# Nanobody mutations against a clostridial HEAT repeat protein

The target is a HEAT repeat domain-containing protein from Clostridia.

Target sequence: MPYANWRSVDDMAALRGVRPDMSREELFVVAYNARSGAARRIAVVYLDDPKITRSFALEDCDPMVRRGLARRLTDAKALQQLLEDSDGSVRKAAADTLAKLQQK

Starting nanobody, numbered sequentially: QVQLQESGGGLVQAGGSLRLSCAASGTIFSKNGFGWYRQAPGKQREWVAGIFASGLTLYADFVKGRFTISRDNAKNTVFLQMNSLKPEDTAVYYCNRRILGRPPGDDPWGKGTQVTVSS

Co-folded model of the target and the binder:
Amino acid sequence: MPYANWRSVDDMAALRGVRPDMSREELFVVAYNARSGAARRIAVVYLDDPKITRSFALEDCDPMVRRGLARRLTDAKALQQLLEDSDGSVRKAAADTLAKLQQK
Amino acid sequence: QVQLQESGGGLVQAGGSLRLSCAASGTIFSKNGFGWYRQAPGKQREWVAGIFASGLTLYADFVKGRFTISRDNAKNTVFLQMNSLKPEDTAVYYCNRRILGRPPGDDPWGKGTQVTVSS
Repeated sequence: MPYANWRSVDDMAALRGVRPDMSREELFVVAYNARSGAARRIAVVYLDDPKITRSFALEDCDPMVRRGLARRLTDAKALQQLLEDSDGSVRKAAADTLAKLQQK
Repeated sequence: QVQLQESGGGLVQAGGSLRLSCAASGTIFSKNGFGWYRQAPGKQREWVAGIFASGLTLYADFVKGRFTISRDNAKNTVFLQMNSLKPEDTAVYYCNRRILGRPPGDDPWGKGTQVTVSS
């Protein structure tokens, strides 16, 4: 799916369009460009790269993306930064995730 | 508002190089990500490369290591170094901010800079 289509698709079309067998580079197009936050989050999940996950969890404009990716972080420093996030649901997700990492 | 101005395009032979610049006005440059995009006549605009505020870079498949996106926060400028240029790279190149605030919507596009690669 080209860049222009990812800019226009709704969340339902995006969810059906983002596949785990997409190439790394096609997942990059989705992650960086999709209008749908759900599409961006799923693409980042499929990329499964800690540096990419951290960047989106910290920098994505959509708190739903940041919240969803905060739950996948294993980086305590990034999670501590998210405790200061502007969005309350992101702060809660970060706090919950950090607590789980500190449990045995 | 952030204003973006692209420059550095021109006519170059296949195999040649160009360095595009994207000058941003504003005081929050270091907190933004940016992307390069291109549009050839009769084709849809396509994403070329992105850079995060953190410095992380991502590239479209067709780049194949030929282009490098970079940023200079002191100069409020984003660059695209383009090497090993091919005729199919001929397009108008645009930069755009990866948004602060509301969803990736339609930040105004600049006029772009024309890149023409002759065989």

Every structure and binding outcome here is a computational prediction, with nothing measured.

## F52L/A53I

For binding to the target, F52L/A53I is predicted to be beneficial. In CDR2, leucine keeps the phenylalanine's packing on target Y32 and F56 but releases S55 and E59. Isoleucine adds packing on target E59 to an existing backbone hydrogen bond. Either mutation could be responsible, and both enter the current lead.

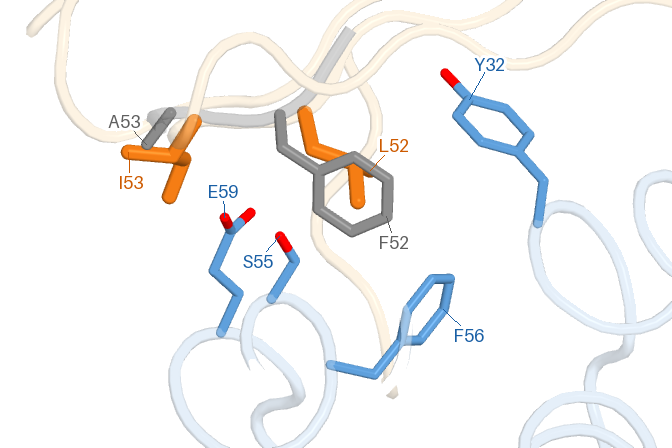
F52L/A53I, with old side chains gray, new ones orange, and target Y32, S55, F56 and E59 blue. These views use one predicted model apiece and draw its polar contacts as dashes; the discussion ignores those that don't recur across predictions.

## F34Y/P104Y

Computed for F34Y/P104Y: tighter binding to the target. CDR1 position 34 keeps its backbone hydrogen bond to target Y32. In CDR3, proline packs on target R7, while the longer, polar tyrosine also packs against and hydrogen-bonds to N33, a plausible source of the gain. Both mutations are kept.

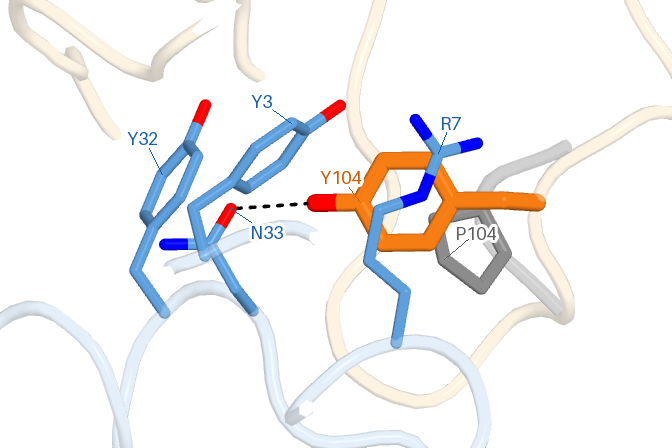
P104Y beside target Y3, R7, Y32 and N33.

## L100I/Y104V

L100I/Y104V vs. the current lead: equivalent in predicted binding. CDR3 position 100 retains its contacts with target Y32, F56, D60 and C61. Valine gives up target R7 and N33 for Y3, which binder Y37 and W47 release. The lead stands.

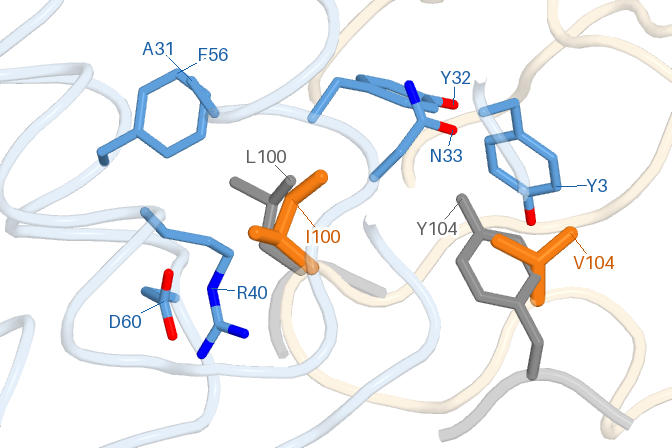
L100I/Y104V among target Y3, Y32, N33, F56 and D60.

## G105D

For predicted binding, G105D is inconsequential. This CDR3 glycine only grazes target R7, and aspartate forms no lasting contact despite its complementary charge. The variant is set aside.

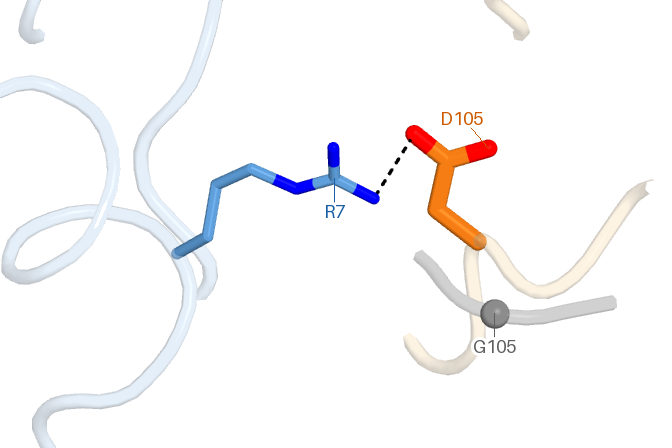
G105D near target R7.

## L56F/Y104F

Computed for L56F/Y104F: weaker binding. CDR2 position 56 packs on target I52 with either side chain. Without its hydroxyl, position 104 keeps target R7 but loses N33, which may explain the decline, although the bulkier residue at 56 could contribute. Neither is kept.

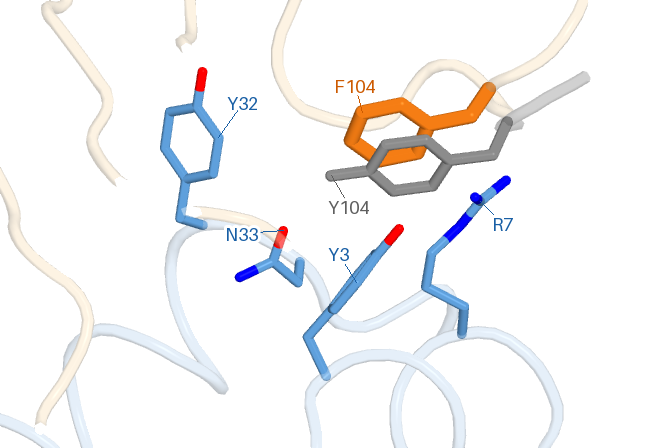
Y104F beside target Y3, R7, Y32 and N33.

## G35S/L56P

G35S/L56P vs. the current lead: much weaker in the model. Serine hydrogen-bonds to target Y32, which the CDR1 glycine only brushes. Proline shifts position 56 from target I52 to K51, and binder Y104 loses target N33. Crowding at 35 or a constrained CDR2 backbone could be the cause. The pair is dropped.

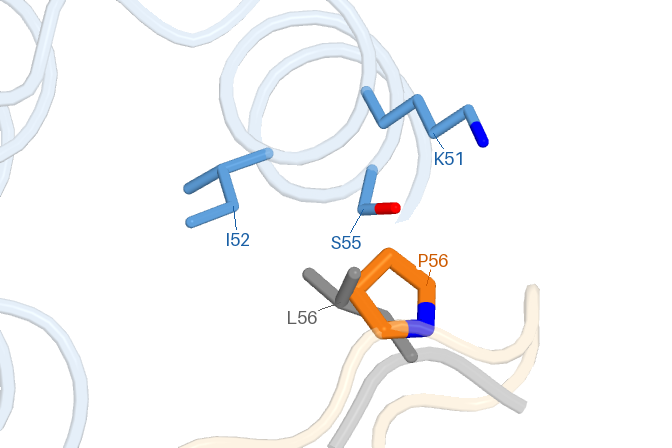
L56P with target K51, I52 and S55.

## R98K

For binding to the target, R98K is predicted to make little difference. Like arginine, this CDR3 lysine packs on target Y32 and hydrogen-bonds to its backbone, so either long, basic side chain seems adequate. The lead retains arginine.

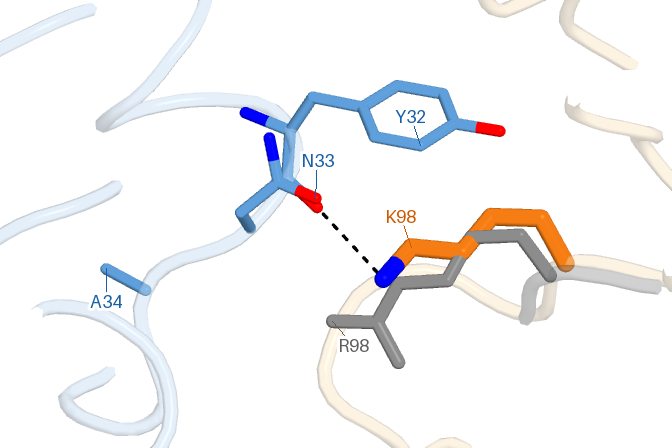
R98K next to target Y32, N33 and A34.

## G35I/S54H

Computed for G35I/S54H: far weaker binding. No reliable pose emerges, so the new contacts are unknown. Isoleucine adds bulk near target Y32, and histidine replaces a CDR2 serine that hydrogen-bonds to target S55 and E59. Either could disrupt the fit, and both are discarded.

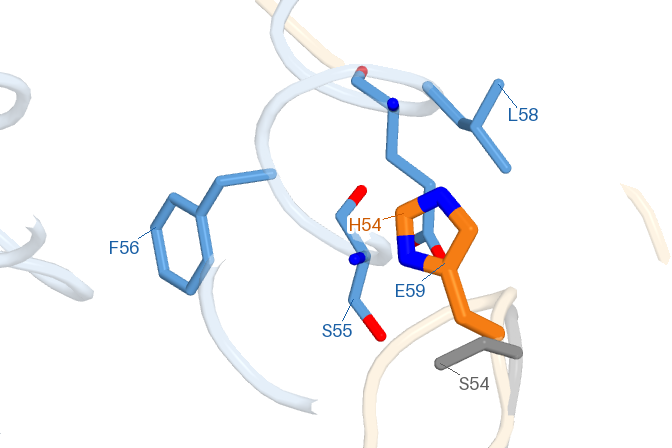
S54H laid onto the earlier pose, with target S55, F56, L58 and E59.

## Y34F

Y34F vs. the current lead: about equal in predicted binding. The hydrogen bond to target Y32 uses the binder's backbone and survives removal of the hydroxyl. This reversal suggests that P104Y supplied the earlier paired gain. Tyrosine stays.

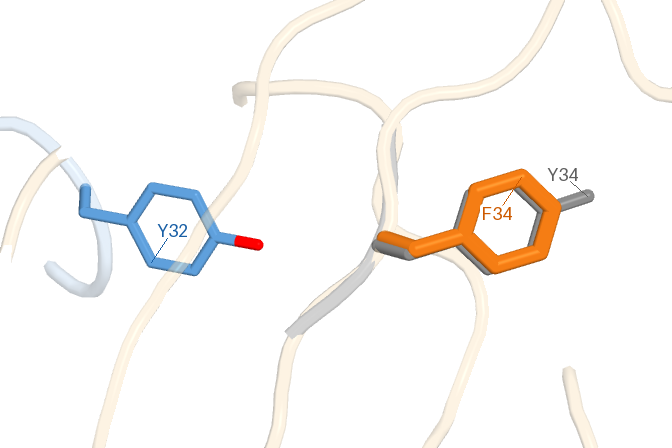
Y34F beside target Y32.

## L52H/L100Y

For predicted binding, L52H/L100Y is very harmful. Both original leucines pack on target Y32 and F56, and the variant has no dependable pose. A polar histidine or a larger tyrosine may fit poorly against these rings, but their effects cannot be separated. Neither advances.

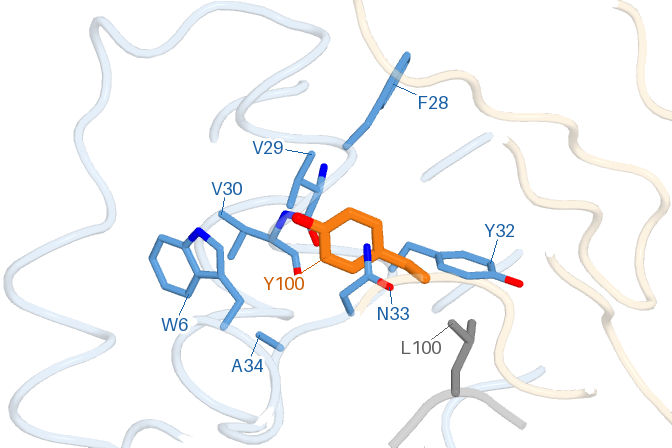
L100Y laid onto the earlier pose, near target F28, V29, Y32 and N33.

## L52I

Computed for L52I: much weaker binding. Isoleucine keeps target Y32 but trades F56 for S55 and E59, while binder Y104 loses packing on target N33. The two isomers are similarly hydrophobic, so shape probably matters: branching nearer the backbone may keep the side chain from reaching both aromatic rings. Leucine stays.

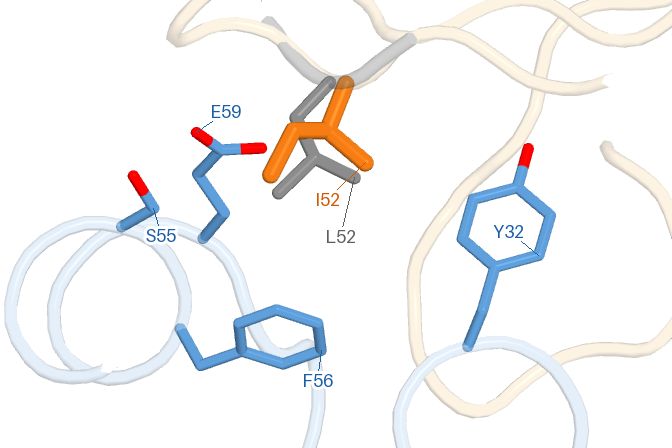
L52I with target Y32, S55, F56 and E59.

## I51F/G105Y

I51F/G105Y vs. the current lead: weaker in the model. CDR2 position 51 and CDR3 position 105 still only skim target Y32 and R7, respectively. Binder D106 gains a salt bridge to target R7, but binder R98 approaches that same positive charge, and Y104 loses target R7 and N33. The added bulk may rearrange CDR3. The lead is unchanged.

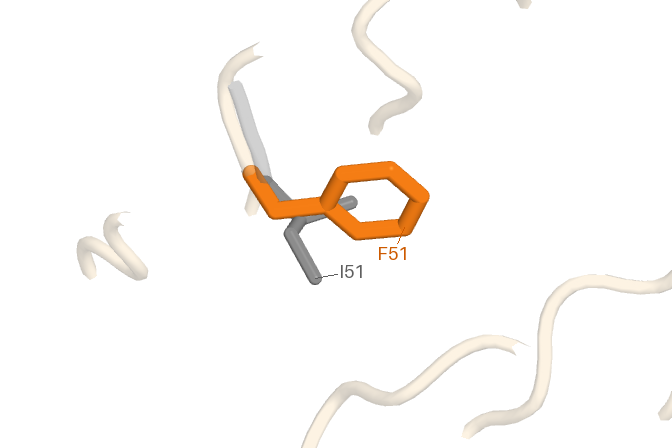
I51F, with no target residue close enough to draw.

## L58D

For binding to the target, L58D is predicted to be strongly harmful. This CDR2 leucine packs on target F28 and Y32, whereas aspartate keeps only F28. Binder W47, L52 and L100 each lose an aromatic partner too, suggesting that a charge here unsettles the whole hydrophobic cluster. The mutation is dropped.

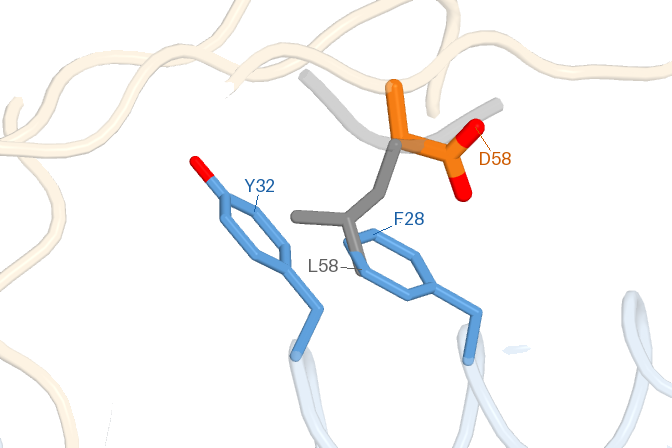
L58D against target F28 and Y32.

## L100I

Computed for L100I: tighter binding. Isoleucine preserves packing on target Y32, F56 and D60 and the backbone hydrogen bond with C61. Binder L56 now also reaches target S55, and binder L58 reaches target F56, so the benefit may come from better seating of CDR2. Y104V probably masked this gain earlier. L100I joins the lead.

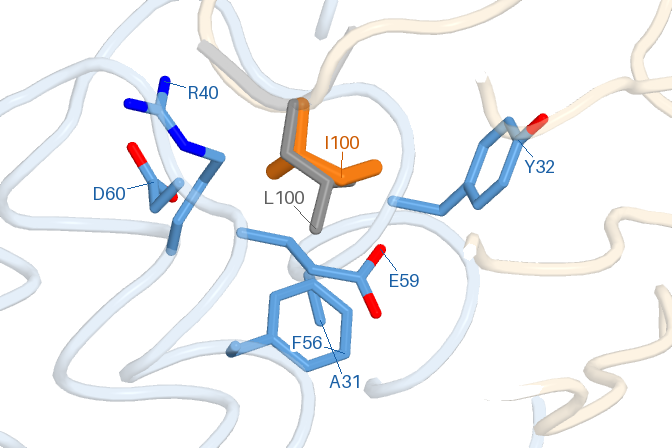
L100I among target Y32, R40, F56, E59 and D60.

## G105D with I100 in place

G105D vs. the current lead: stronger in predicted binding. Neither glycine nor aspartate holds a steady target contact. Framework Y37 gains a hydrogen bond to target R7 and framework R45 packs on target Y3, although W47 loses target N33 and R98 nears the like-charged R7. The effect appears indirect, and the contacts leave unclear why it was absent with L100. The mutation is carried forward.

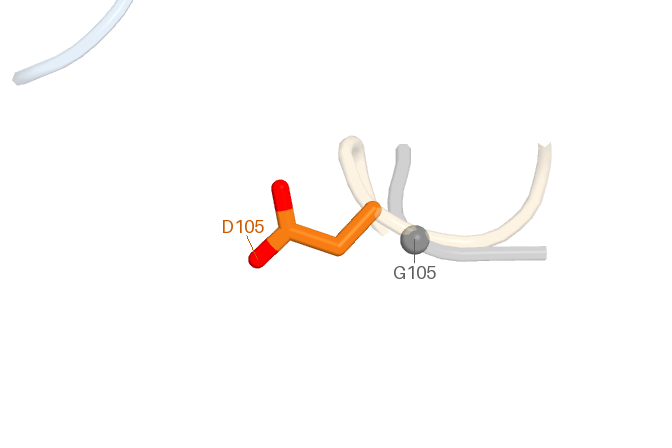
G105D, with no target residue within drawing range.

## L52F/Y104P

For predicted binding, L52F/Y104P is very harmful. Restoring these starting residues adds target S55 to the contacts of position 52, while position 104 now barely reaches target R7 with either residue. Binder G35, Y37 and R45 lose their links to target Y32, R7 and Y3, respectively, suggesting a shifted fit. Both reversions are discarded.

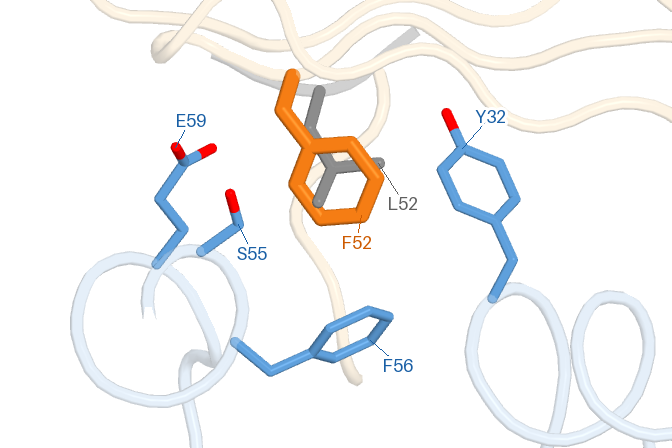
L52F with target Y32, S55, F56 and E59.

## G35Y

Computed for G35Y: far weaker binding. Glycine's backbone hydrogen-bonds to target Y32, while the tyrosine variant yields no credible pose. Together with the serine and isoleucine variants, this suggests there is little room for a side chain here. Glycine stays.

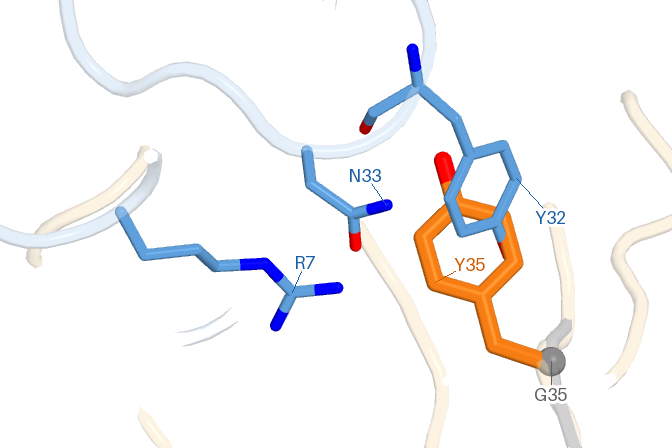
G35Y laid onto the earlier pose, with target R7, Y32 and N33.

## Y34R/L58N

Y34R/L58N vs. the current lead: much weaker in the model. Arginine loses the backbone hydrogen bond to target Y32, as does neighboring G35. Asparagine keeps target F28 and Y32 but loses F56, and binder Y37 releases target Y3 and R7. Losing either the ring at 34 or the hydrophobic side chain at 58 could be responsible. Neither is kept.

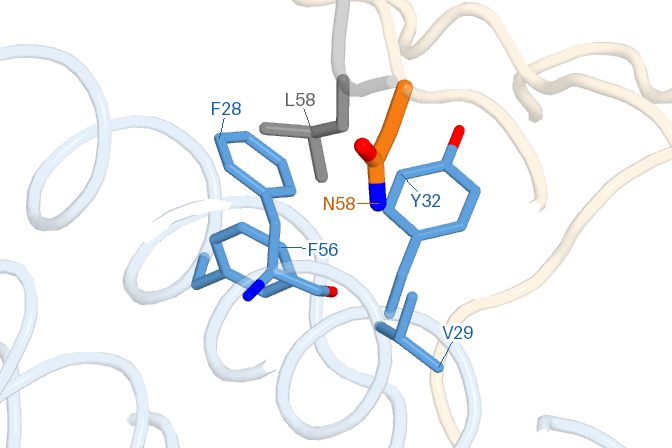
L58N among target F28, V29, Y32 and F56.

## The resulting design

The best design carries F34Y/F52L/A53I/L100I/P104Y/G105D. It is predicted to bind far better than the starting nanobody, with a confidently modelled interface.

Final sequence: QVQLQESGGGLVQAGGSLRLSCAASGTIFSKNGYGWYRQAPGKQREWVAGILISGLTLYADFVKGRFTISRDNAKNTVFLQMNSLKPEDTAVYYCNRRIIGRPYDDDPWGKGTQVTVSS

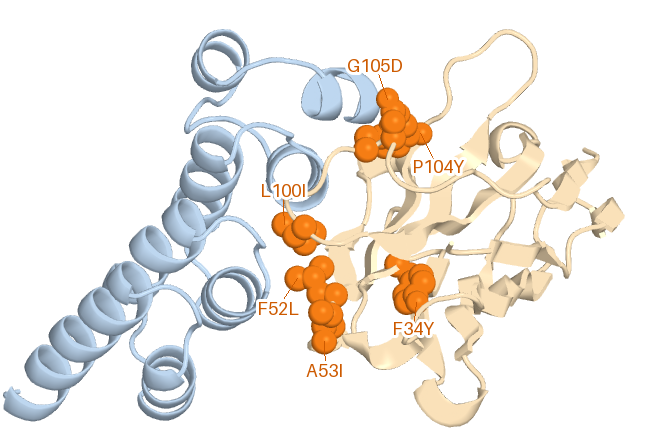
The final complex, with the target pale blue, the binder pale orange and mutated side chains as orange spheres.

## What this target wants

The predictions favor well-shaped hydrophobic side chains around target F28, Y32 and F56: leucine at binder 52 and 58, isoleucine at 100, and framework W47, which also covers target Y3 and V29.

Hydrogen bonds surround this core. Target Y32 engages the backbone of binder 34, where either tested aromatic serves, and of G35, while arginine or lysine at 98 bonds to its backbone. Binder I53 and S54 hold target E59, L56 rests on target I52 and S55, and framework Y37 and R45 cover the target's Y3/R7 patch. The models also favor tyrosine at binder 104 and, alongside I100, aspartate at 105, though neither holds a firm contact in the final complex.

The predictions argue against side chains at binder 35, charge at 58 and isoleucine at 52. Histidine at 52 or 54, proline or phenylalanine at 56, arginine at 34, asparagine at 58 and added rings at 51, 100 or 105 are also suspect, but each was tested only in a pair.